# Reading a nanobody interface on FliJ

A tryptophan, with its broad aromatic ring, sits in a helical stretch of the flagellar protein FliJ from Dyadobacter. That protein is our target, and our binder is a nanobody. Every structure and binding outcome here comes from computation, not measurement.

Target: MSNIHLYRQEYIRLLWVHTQQVSSLSAKVTEQRRALKLQQKRRIQSSGMLLGLVKKAFLKFTYISKLRELNQAFELDQAKLISMQQEELRKLKSSWESKYALIGGPLFQAS

Starting nanobody: DVQLVESGGGLVQPGGSLRLSCAASESISSNDLMAWYRQGPGEQRELVAVILDSGYSGYADSVKGRFTISRDNAKNMVYLLMSNLRPEDTAVYYCNRDPNGPWGQGTQVTVSS

The two are predicted to dock like this:
């Protein structure tokens, strides 16, 4: 029946969209980490040959602190994305269950 | 809790074929779908093929007509038959249910002359 094929196509399309969203978020955080590491490398290089122990510790501490903030922001964004993706799947399944009841066919039979 | 283990990768000539396997460590209590993903060198992971518990399947445009996904529910196995392989199919291949992971080690496919 065309309705079961439409549901299956929409389900697969949504999985493709969700995969792209995950990949984009991962690529964003990877680039942010690379940019932060490059910034740290430039800060160390620009400090010259007489970099004292206190300044070395300060530069390392601030880098680690920035990296922790970045990773925490990523974790929050990931949790939000997962929650949104789960809601989209729930709405899709609920929408088709309603259409199935109106058509009276075995759209989601357990066998 | 369920582990998914990919196998069947290897080195193959362009135009060759491989069959990848995905084995569950124990029975999967409920699935709507299983999928194959791949990640090439320096690339993002991409969805390659998906199969629903009904047997209905879908493919990325880049592999349509060359790859076939199948499943054997009695054995808790999912397969990816790859035909007419090209160098751009070189990647680590993963099976999973969720684009967010977690991910196993995958199986390496290398297409090179």
């Amino acid at each position: 029946m065309s309705n079961i094929h439409l549901y299956r196509q929409e389900y697969i399309r949504l999985l493709w969209v969700h995969t792209q969203q995950v990949s984009s978020l991962s690529a964003k955080v990877t680039e942010q980490r690379r940019a932060l590491k490059l910034q740290q490398k430039r800060r160390i290089q620009s400090s010259g040959m007489l970099l004292g122990l206190v300044k070395k510790a300060f530069l390392k501490f601030t880098y680690i602190s920035k990296l922790r903030e970045l990773n925490q922001a990523f974790e929050l964004d990931q949790a939000k994305l997962i929650s949104m993706q789960q809601e989209e799947l729930r709405k899709l399944k609920s929408s088709w269950e309603s259409k199935y009841a109106l058509i009276g066919g075995p759209l989601f039979q357990a066998s | 809790d369920v582990q998914l283990v990919e196998s069947g990768g290897g080195l193959v000539q362009p135009g060759g074929s491989l069959r990848l396997s995905c084995a569950a460590s124990e029975s999967i209590s409920s699935n709507d779908l299983m999928a194959w993903y791949r990640q090439g060198p320096g690339e993002q992971r991409e969805l390659v093929a998906v199969i629903l518990d009904s047997g209905y399947s879908g493919y990325a445009d880049s592999v349509k007509g060359r790859f076939t996904i199948s499943r054997d529910n009695a054995k808790n196995m999912v397969y990816l038959l790859m035909s007419n392989l090209r160098p751009e199919d070189t990647a680590v291949y993963y099976c999973n249910r969720d684009p967010n992971g977690p991910w196993g080690q995958g199986t390496q496919v290398t297409v090179s002359s």

Numbering runs sequentially along each chain, not by an antibody scheme. Each variant is compared with the template, the best design so far, and its replacements are carried forward only if it does better.

## Proline 99 to alanine

The binder's Pro99, in the CDR3 loop, rests against target Leu15, His18 and Thr19. What would you expect alanine to do to binding?

It is predicted to weaken it greatly, leaving no reliable docking arrangement. Alanine probably gives up proline's fit without supplying an alternative.

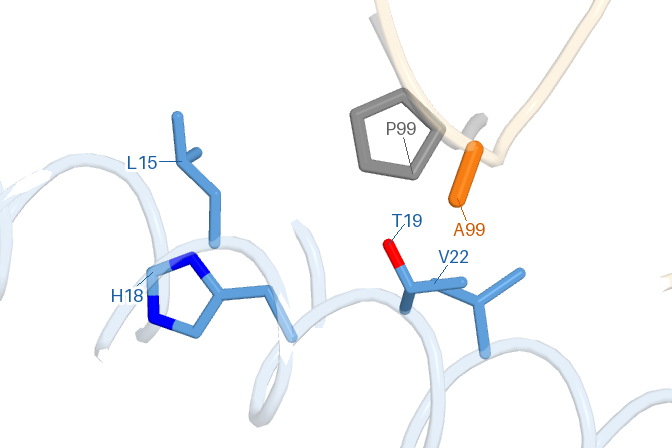
Proline 99 to alanine near target Leu15, His18 and Thr19, with the old side chain gray, the new one orange and target residues blue. Dashes in these pictures mark polar contacts in a single prediction; some don't hold up in repeat predictions, and the text doesn't count them.

## Tyrosine 56 to glutamate, glycine 58 to phenylalanine, proline 99 to phenylalanine

In CDR2, Tyr56 lies against target Arg8 and Ile12, while Gly58 grazes Ile12 and Trp16. Pro99 meets the target around Leu15. What follows for target engagement?

Predicted engagement is far weaker, with no convincing complex. Two added rings may crowd the helix, though no single replacement can be blamed.

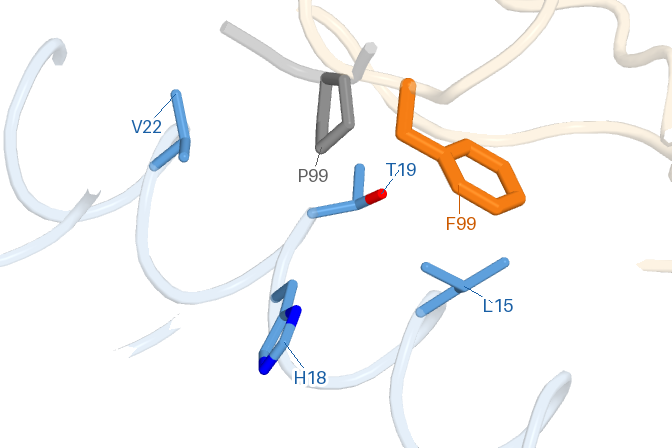
Proline 99 to phenylalanine near target Leu15, His18 and Thr19.

## Tyrosine 56 to arginine

Here only Tyr56 changes, the ring that covers target Arg8 and Ile12. Is binding gained or reduced?

It is sharply reduced in the prediction, and the binder's placement becomes uncertain. A positive charge is plausibly a poor neighbour for both an arginine and a hydrophobic isoleucine.

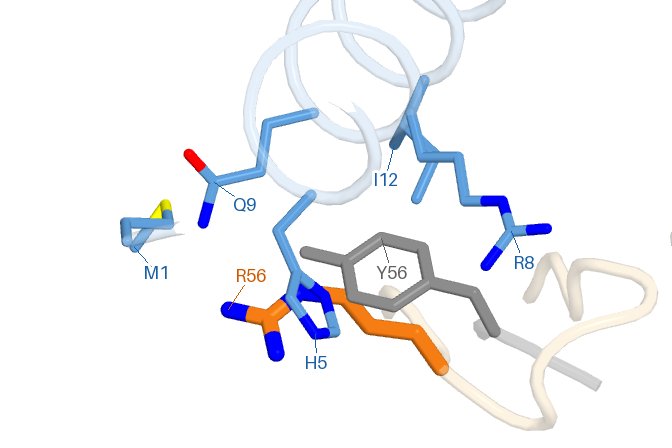
Tyrosine 56 to arginine near target Arg8 and Ile12.

## Leucine 33 to glycine, tyrosine 59 to arginine, asparagine 100 to serine

Leu33 in CDR1 contacts target Tyr11 and Leu15, and Tyr59 in CDR2 brushes Trp16. Asn100 in CDR3 meets target Ile82 and hydrogen-bonds to Gln85. What happens to the strength of the complex?

The modelled complex weakens and lacks a dependable geometry. Stripping away leucine's hydrophobic surface is one possible cause among the three.

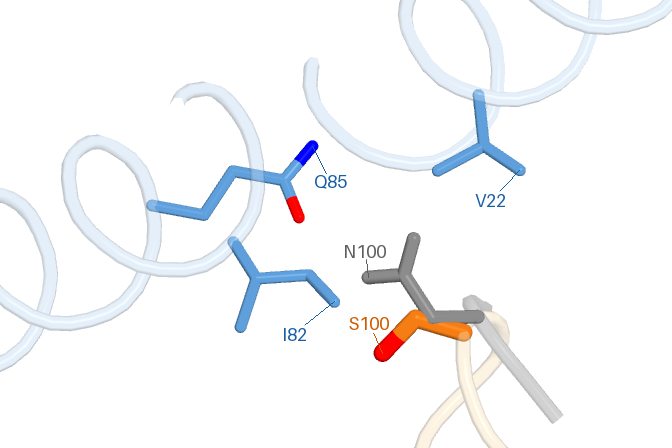
Asparagine 100 to serine, overlaid on the template's pose, near target Ile82 and Gln85.

## Aspartate 32 to glutamate, leucine 52 to threonine, serine 54 to tyrosine

Asp32 in CDR1 hydrogen-bonds to target Tyr11 and forms a salt bridge with Lys93. In CDR2, Leu52 leans on target Arg8 and Tyr11, and Ser54 hydrogen-bonds to Arg8. Is this variant likely to be stickier?

No, it is predicted to be much less sticky, with no clear binding mode. Polar geometry and hydrophobic packing may both suffer.

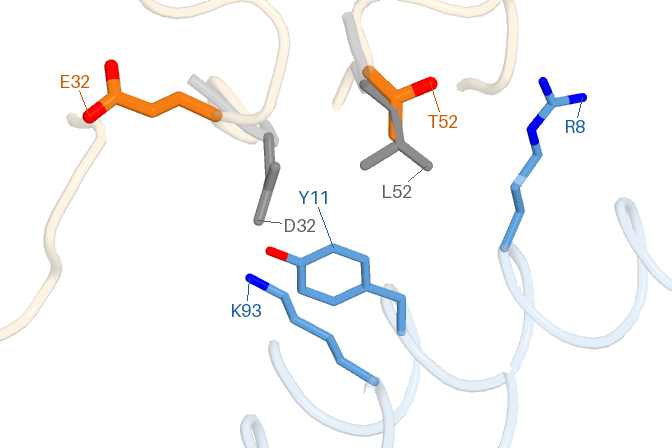
Aspartate 32 to glutamate and leucine 52 to threonine, overlaid on the template's pose, near target Arg8, Tyr11 and Lys93.

## Tyrosine 56 to phenylalanine, tyrosine 59 to phenylalanine, asparagine 100 to threonine

The two tyrosines, one against target Arg8 and Ile12 and one skimming Trp16, lose their hydroxyls. Asn100, partner to target Gln85, shortens. Would the binder be better or worse?

Far worse, by prediction, with no trustworthy docking. The known contacts do not explain why such modest changes cost so much.

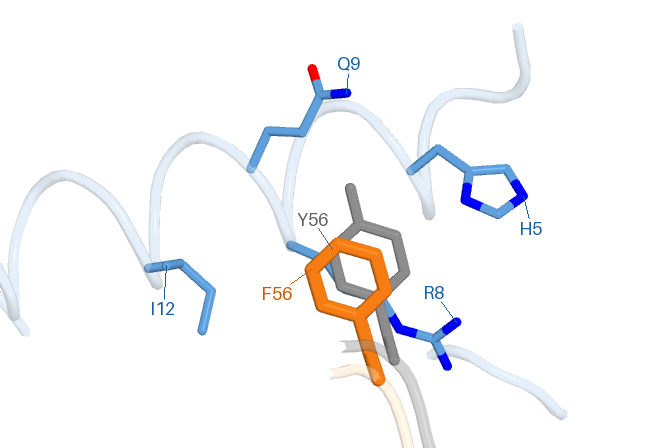
Tyrosine 56 to phenylalanine near target Arg8 and Ile12.

## Leucine 52 to arginine, tyrosine 56 to leucine, asparagine 100 to serine

Leu52 and Tyr56 both press on target Arg8, while Asn100 reaches Ile82 and Gln85. What, if anything, do you expect for binding?

Computed binding weakens greatly, and no firm arrangement emerges. Arg52 could be repelled by target Arg8, but the other replacements may contribute.

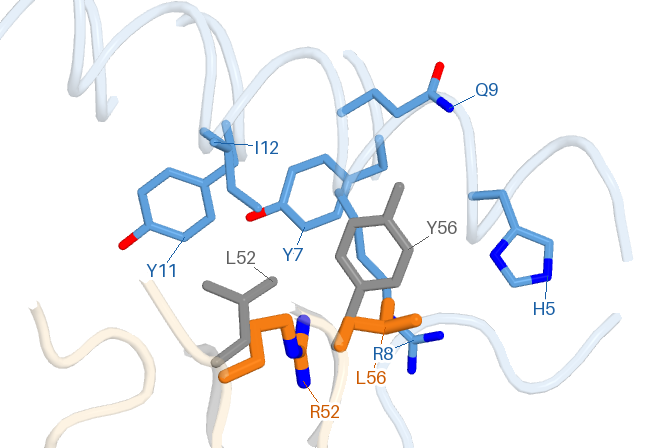
Tyrosine 56 to leucine and leucine 52 to arginine, overlaid on the template's pose, near target Arg8, Tyr11 and Ile12.

## Glycine 58 to arginine, tyrosine 59 to lysine, proline 99 to leucine

Gly58 and Tyr59 only graze target Trp16, whereas Pro99 sits against Leu15, His18 and Thr19. How does engagement respond?

It is expected to be much weaker, and the binder finds no settled position. Leucine may be too bulky at 99, or the added positive charges may be unwelcome.

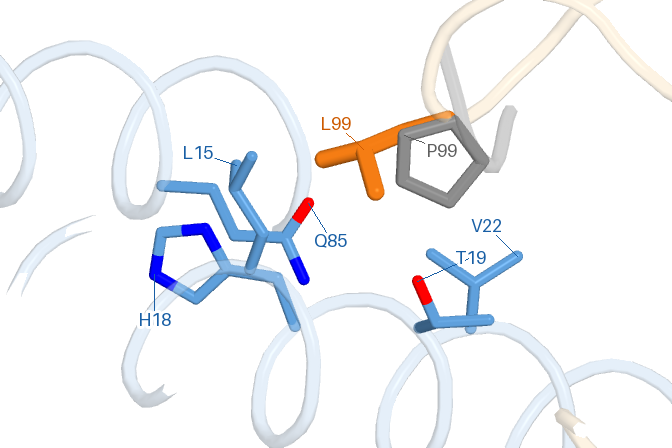
Proline 99 to leucine near target Leu15, His18 and Thr19.

## Tyrosine 56 to leucine, glycine 58 to lysine, proline 99 to glycine

Tyr56 covers target Arg8 and Ile12, Gly58 skims Ile12 and Trp16, and Pro99 meets Leu15, His18 and Thr19. Is binding gained or reduced?

The predicted gain is large, and this variant becomes the template. The binder shifts on the target. Leu56 keeps tyrosine's partners, Lys58 lies along Ile12, Arg13 and Trp16, and Gly99 lightly touches the stretch from Thr19 to Ser26. Framework contacts with target Ser23 pass from Gln44 and Arg45 to Tyr37.

Lysine's long hydrocarbon stem probably fills space that glycine leaves empty, while Gly99 may let the helix come closer. The credit belongs to the combination.

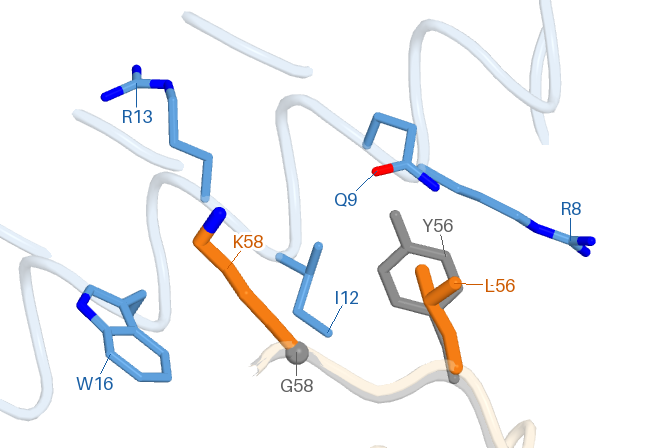
Tyrosine 56 to leucine and glycine 58 to lysine near target Arg8, Ile12, Arg13 and Trp16, with the old binder overlaid on the new pose.

## Leucine 52 to methionine

Leu52 now nestles against target Tyr11 and Ile12. What does methionine do to the strength of the complex?

It weakens the modelled complex. Met52 keeps both partners, although the binder's Asp32 loses its hydrogen bond to Tyr11. A flexible, unbranched chain may fit less snugly, but the contacts leave the cause open.

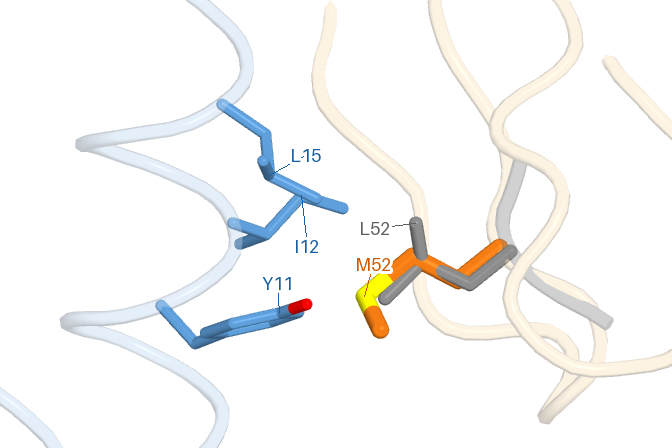
Leucine 52 to methionine near target Tyr11, Ile12 and Leu15.

## Aspartate 32 to tyrosine, leucine 56 to tryptophan, asparagine 100 to serine

Asp32 hydrogen-bonds to target Tyr11, and Leu56 contacts Arg8 and Ile12. Asn100 now meets target Val22 and hydrogen-bonds to Gln78. Should the binder become stickier?

No, far less sticky in the prediction, with no credible docking. The large rings may not fit the shifted interface.

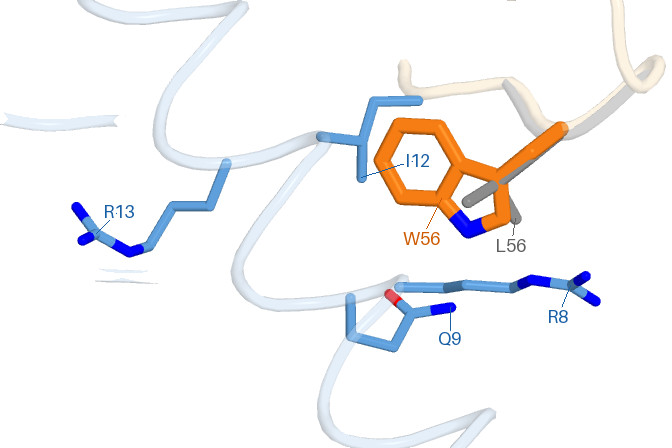
Leucine 56 to tryptophan, overlaid on the template's pose, near target Arg8 and Ile12.

## Aspartate 32 to asparagine, tyrosine 59 to proline, asparagine 100 to lysine

Asp32 and Asn100 hydrogen-bond to target Tyr11 and Gln78 respectively, and Tyr59 brushes Trp16. Would binding be better or worse?

Neither: it is predicted to stay about the same, so the template stands. Asn32 and Pro59 touch the target only lightly, Lys100 rests on Val22, and the binder's Leu52 picks up Leu15. Both hydrogen bonds disappear, which suggests that they are dispensable.

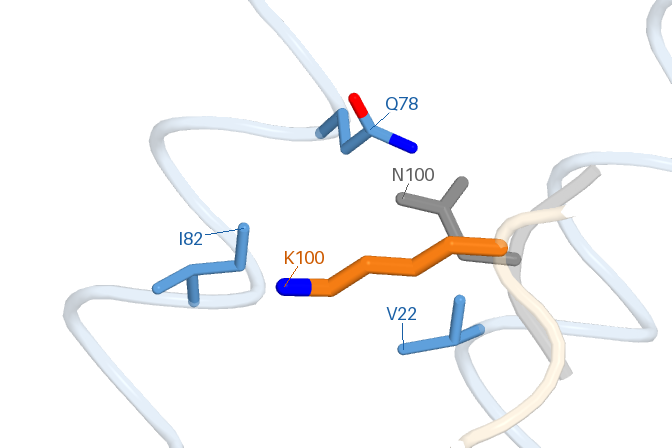
Asparagine 100 to lysine near target Val22, Gln78 and Ile82.

## Aspartate 32 to threonine, leucine 56 to isoleucine, tyrosine 59 to tryptophan

Asp32 bonds to target Tyr11, Leu56 sits on Arg8 and Ile12, and Tyr59 skims Trp16. What would you expect for binding strength?

A steep fall is predicted, and the complex is poorly defined. Isoleucine branches closer to the backbone than leucine and may fit badly at 56, though it is not tested alone.

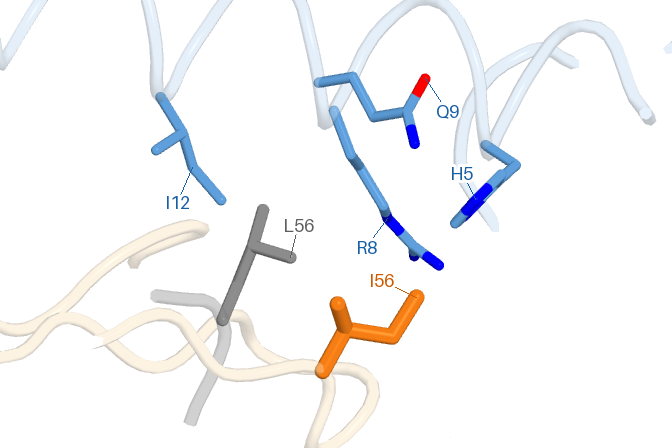
Leucine 56 to isoleucine near target Arg8 and Ile12.

## Leucine 56 to phenylalanine, serine 57 to lysine, glycine 99 to methionine

Leu56 lies on target Arg8 and Ile12, and its CDR2 neighbour Ser57 grazes Ile12. Gly99 runs beside target Thr19, Val22, Ser23 and Ser26. What is the consequence for engagement?

Modelled engagement is far weaker, without a reliable placement. Methionine may demand room that only glycine can do without, and the CDR2 changes could add to the strain.

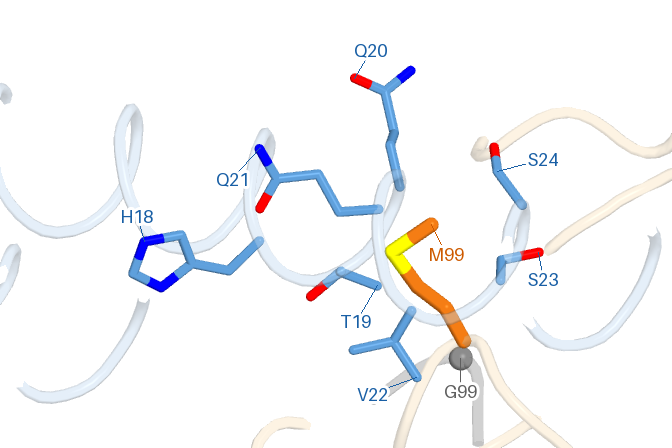
Glycine 99 to methionine, overlaid on the template's pose, near target Thr19, Val22 and Ser23.

## Valine 50 to tryptophan, lysine 58 to valine, tyrosine 59 to isoleucine

Val50 in CDR2 and Lys58 both contact target Ile12 and Trp16. Lys58 also reaches Arg13, while Tyr59 brushes Trp16. Is binding gained or reduced?

Predicted binding is greatly reduced, and no clear docking survives. Tryptophan may overfill valine's niche, while valine probably lacks lysine's reach.

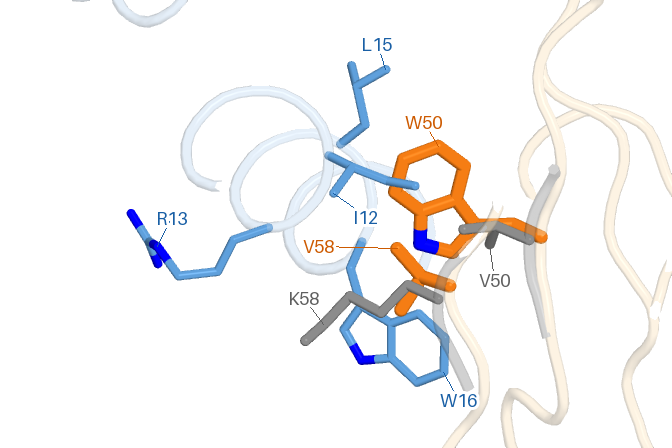
Lysine 58 to valine and valine 50 to tryptophan, overlaid on the template's pose, near target Ile12, Arg13 and Trp16.

## Leucine 52 to isoleucine

Leu52, against target Tyr11 and Ile12, is exchanged for its isomer. What does that do to the complex?

Nothing notable in the prediction, so the template keeps leucine. Ile52 holds the same partners, and the binder's Leu56 adds a contact with Gln9. Either branched hydrophobic side chain seems to serve.

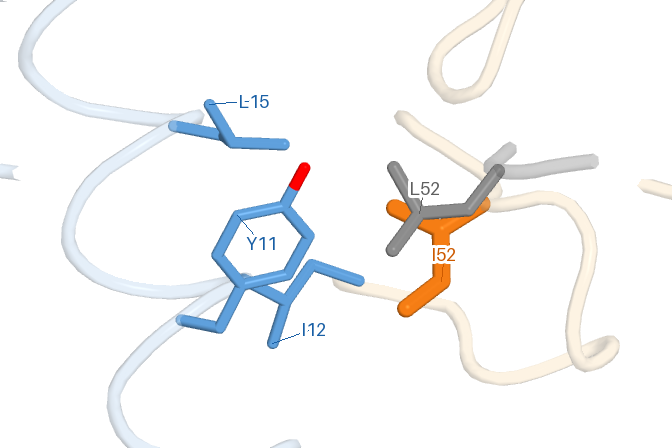
Leucine 52 to isoleucine near target Tyr11, Ile12 and Leu15.

## Glycine 101 to glutamate

Gly101 in CDR3 makes only glancing contact with target Ser26. Is glutamate likely to make the binder stickier?

Yes, it is predicted to be stickier, and this variant becomes the template. Glu101 forms a salt bridge with target Arg33. The binder's Leu33 and Tyr37 gain contacts with Thr19, Tyr37 through hydrogen bonds, while Asp32 releases Tyr11 and Asn100 loosens from Val22. The charge pair probably anchors this end of the interface.

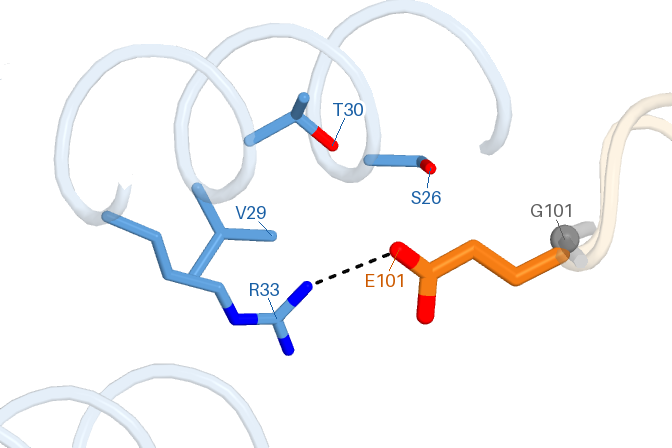
Glycine 101 to glutamate near target Ser26, Thr30 and Arg33.

## Aspartate 53 to glutamate, serine 54 to glutamate, asparagine 100 to glutamine

Asp53 and Ser54 in CDR2 have no lasting contact with the target in this template, and Asn100 just brushes Val22 and Gln78. Would the binder be better or worse?

Better, by prediction, and all three replacements enter the template. Glu53 forms a salt bridge with target Arg8, which Glu54 grazes, and Gln100 skims Val22 and Ile82. The binder's Gly99 gains a backbone-to-backbone hydrogen bond with Ser23, while Leu52 leaves Ile12. Glutamate's extra reach toward Arg8 is a plausible reason, though its share is not isolated.

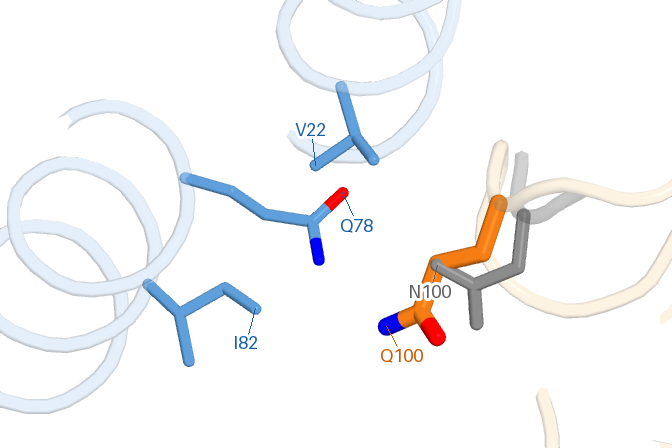
Asparagine 100 to glutamine near target Val22, Gln78 and Ile82.

## Leucine 52 to isoleucine, leucine 56 to phenylalanine, serine 57 to leucine

Leu52 now rests on target Tyr11 and Leu15, Leu56 on Arg8 and Ile12, and Ser57 grazes Ile12. What do you expect these replacements to do to binding?

They are predicted to weaken it greatly. Ile52 contacts target Arg8, Tyr11 and Ile12, Phe56 trades Ile12 for His5, and Leu57 still only skims Ile12. The binder's Lys58 loses Arg13, and Tyr37 loses its hydrogen bond to Ser23. Since Ile52 alone is neutral in an earlier template, added bulk at 56 or 57 is the likelier cause.

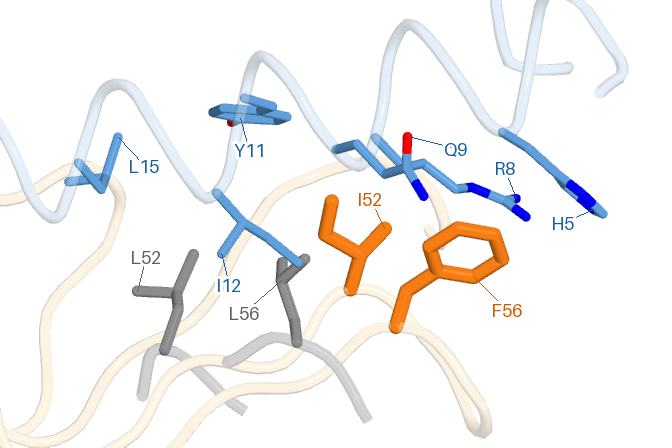
Leucine 56 to phenylalanine and leucine 52 to isoleucine near target His5, Arg8, Tyr11 and Ile12.

## What this target wants

The best design carries Glu53, Glu54, Leu56, Lys58, Gly99, Gln100 and Glu101. It is predicted to bind far better than the start, through a confidently modelled interface.

Final nanobody: DVQLVESGGGLVQPGGSLRLSCAASESISSNDLMAWYRQGPGEQRELVAVILEEGLSKYADSVKGRFTISRDNAKNMVYLLMSNLRPEDTAVYYCNRDGQEPWGQGTQVTVSS

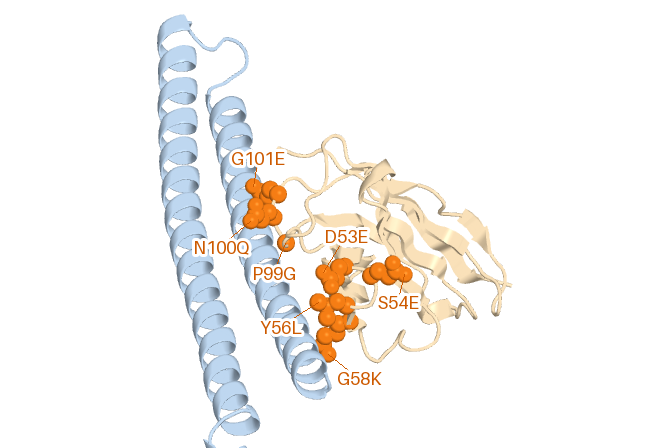
The whole final complex, target pale blue and binder pale orange, with side chains that differ from the start as orange spheres.

The predictions favor a hydrophobic centre with an acid at each end. The binder's Leu33, Leu47, Val50, Leu52 and Leu56 cover the helix face bearing target Tyr11, Ile12, Leu15 and Trp16, and the long chain of Lys58 lies along Trp16. At the ends, binder Glu53 and Glu101 pair with target Arg8 and Arg33. Binder Gly99, with no side chain, lets its backbone hydrogen-bond to target Thr19 and Ser23, while framework Tyr37 and Trp103 add hydrogen bonds along the same helix.

Binder position 52 appears to need a branched hydrophobic residue, whereas 32, 59 and 100 tolerate some change. The predictions disfavor arginine facing target Arg8 and, on evidence from combined replacements, large rings at binder positions 50 and 56 or bulk at 99.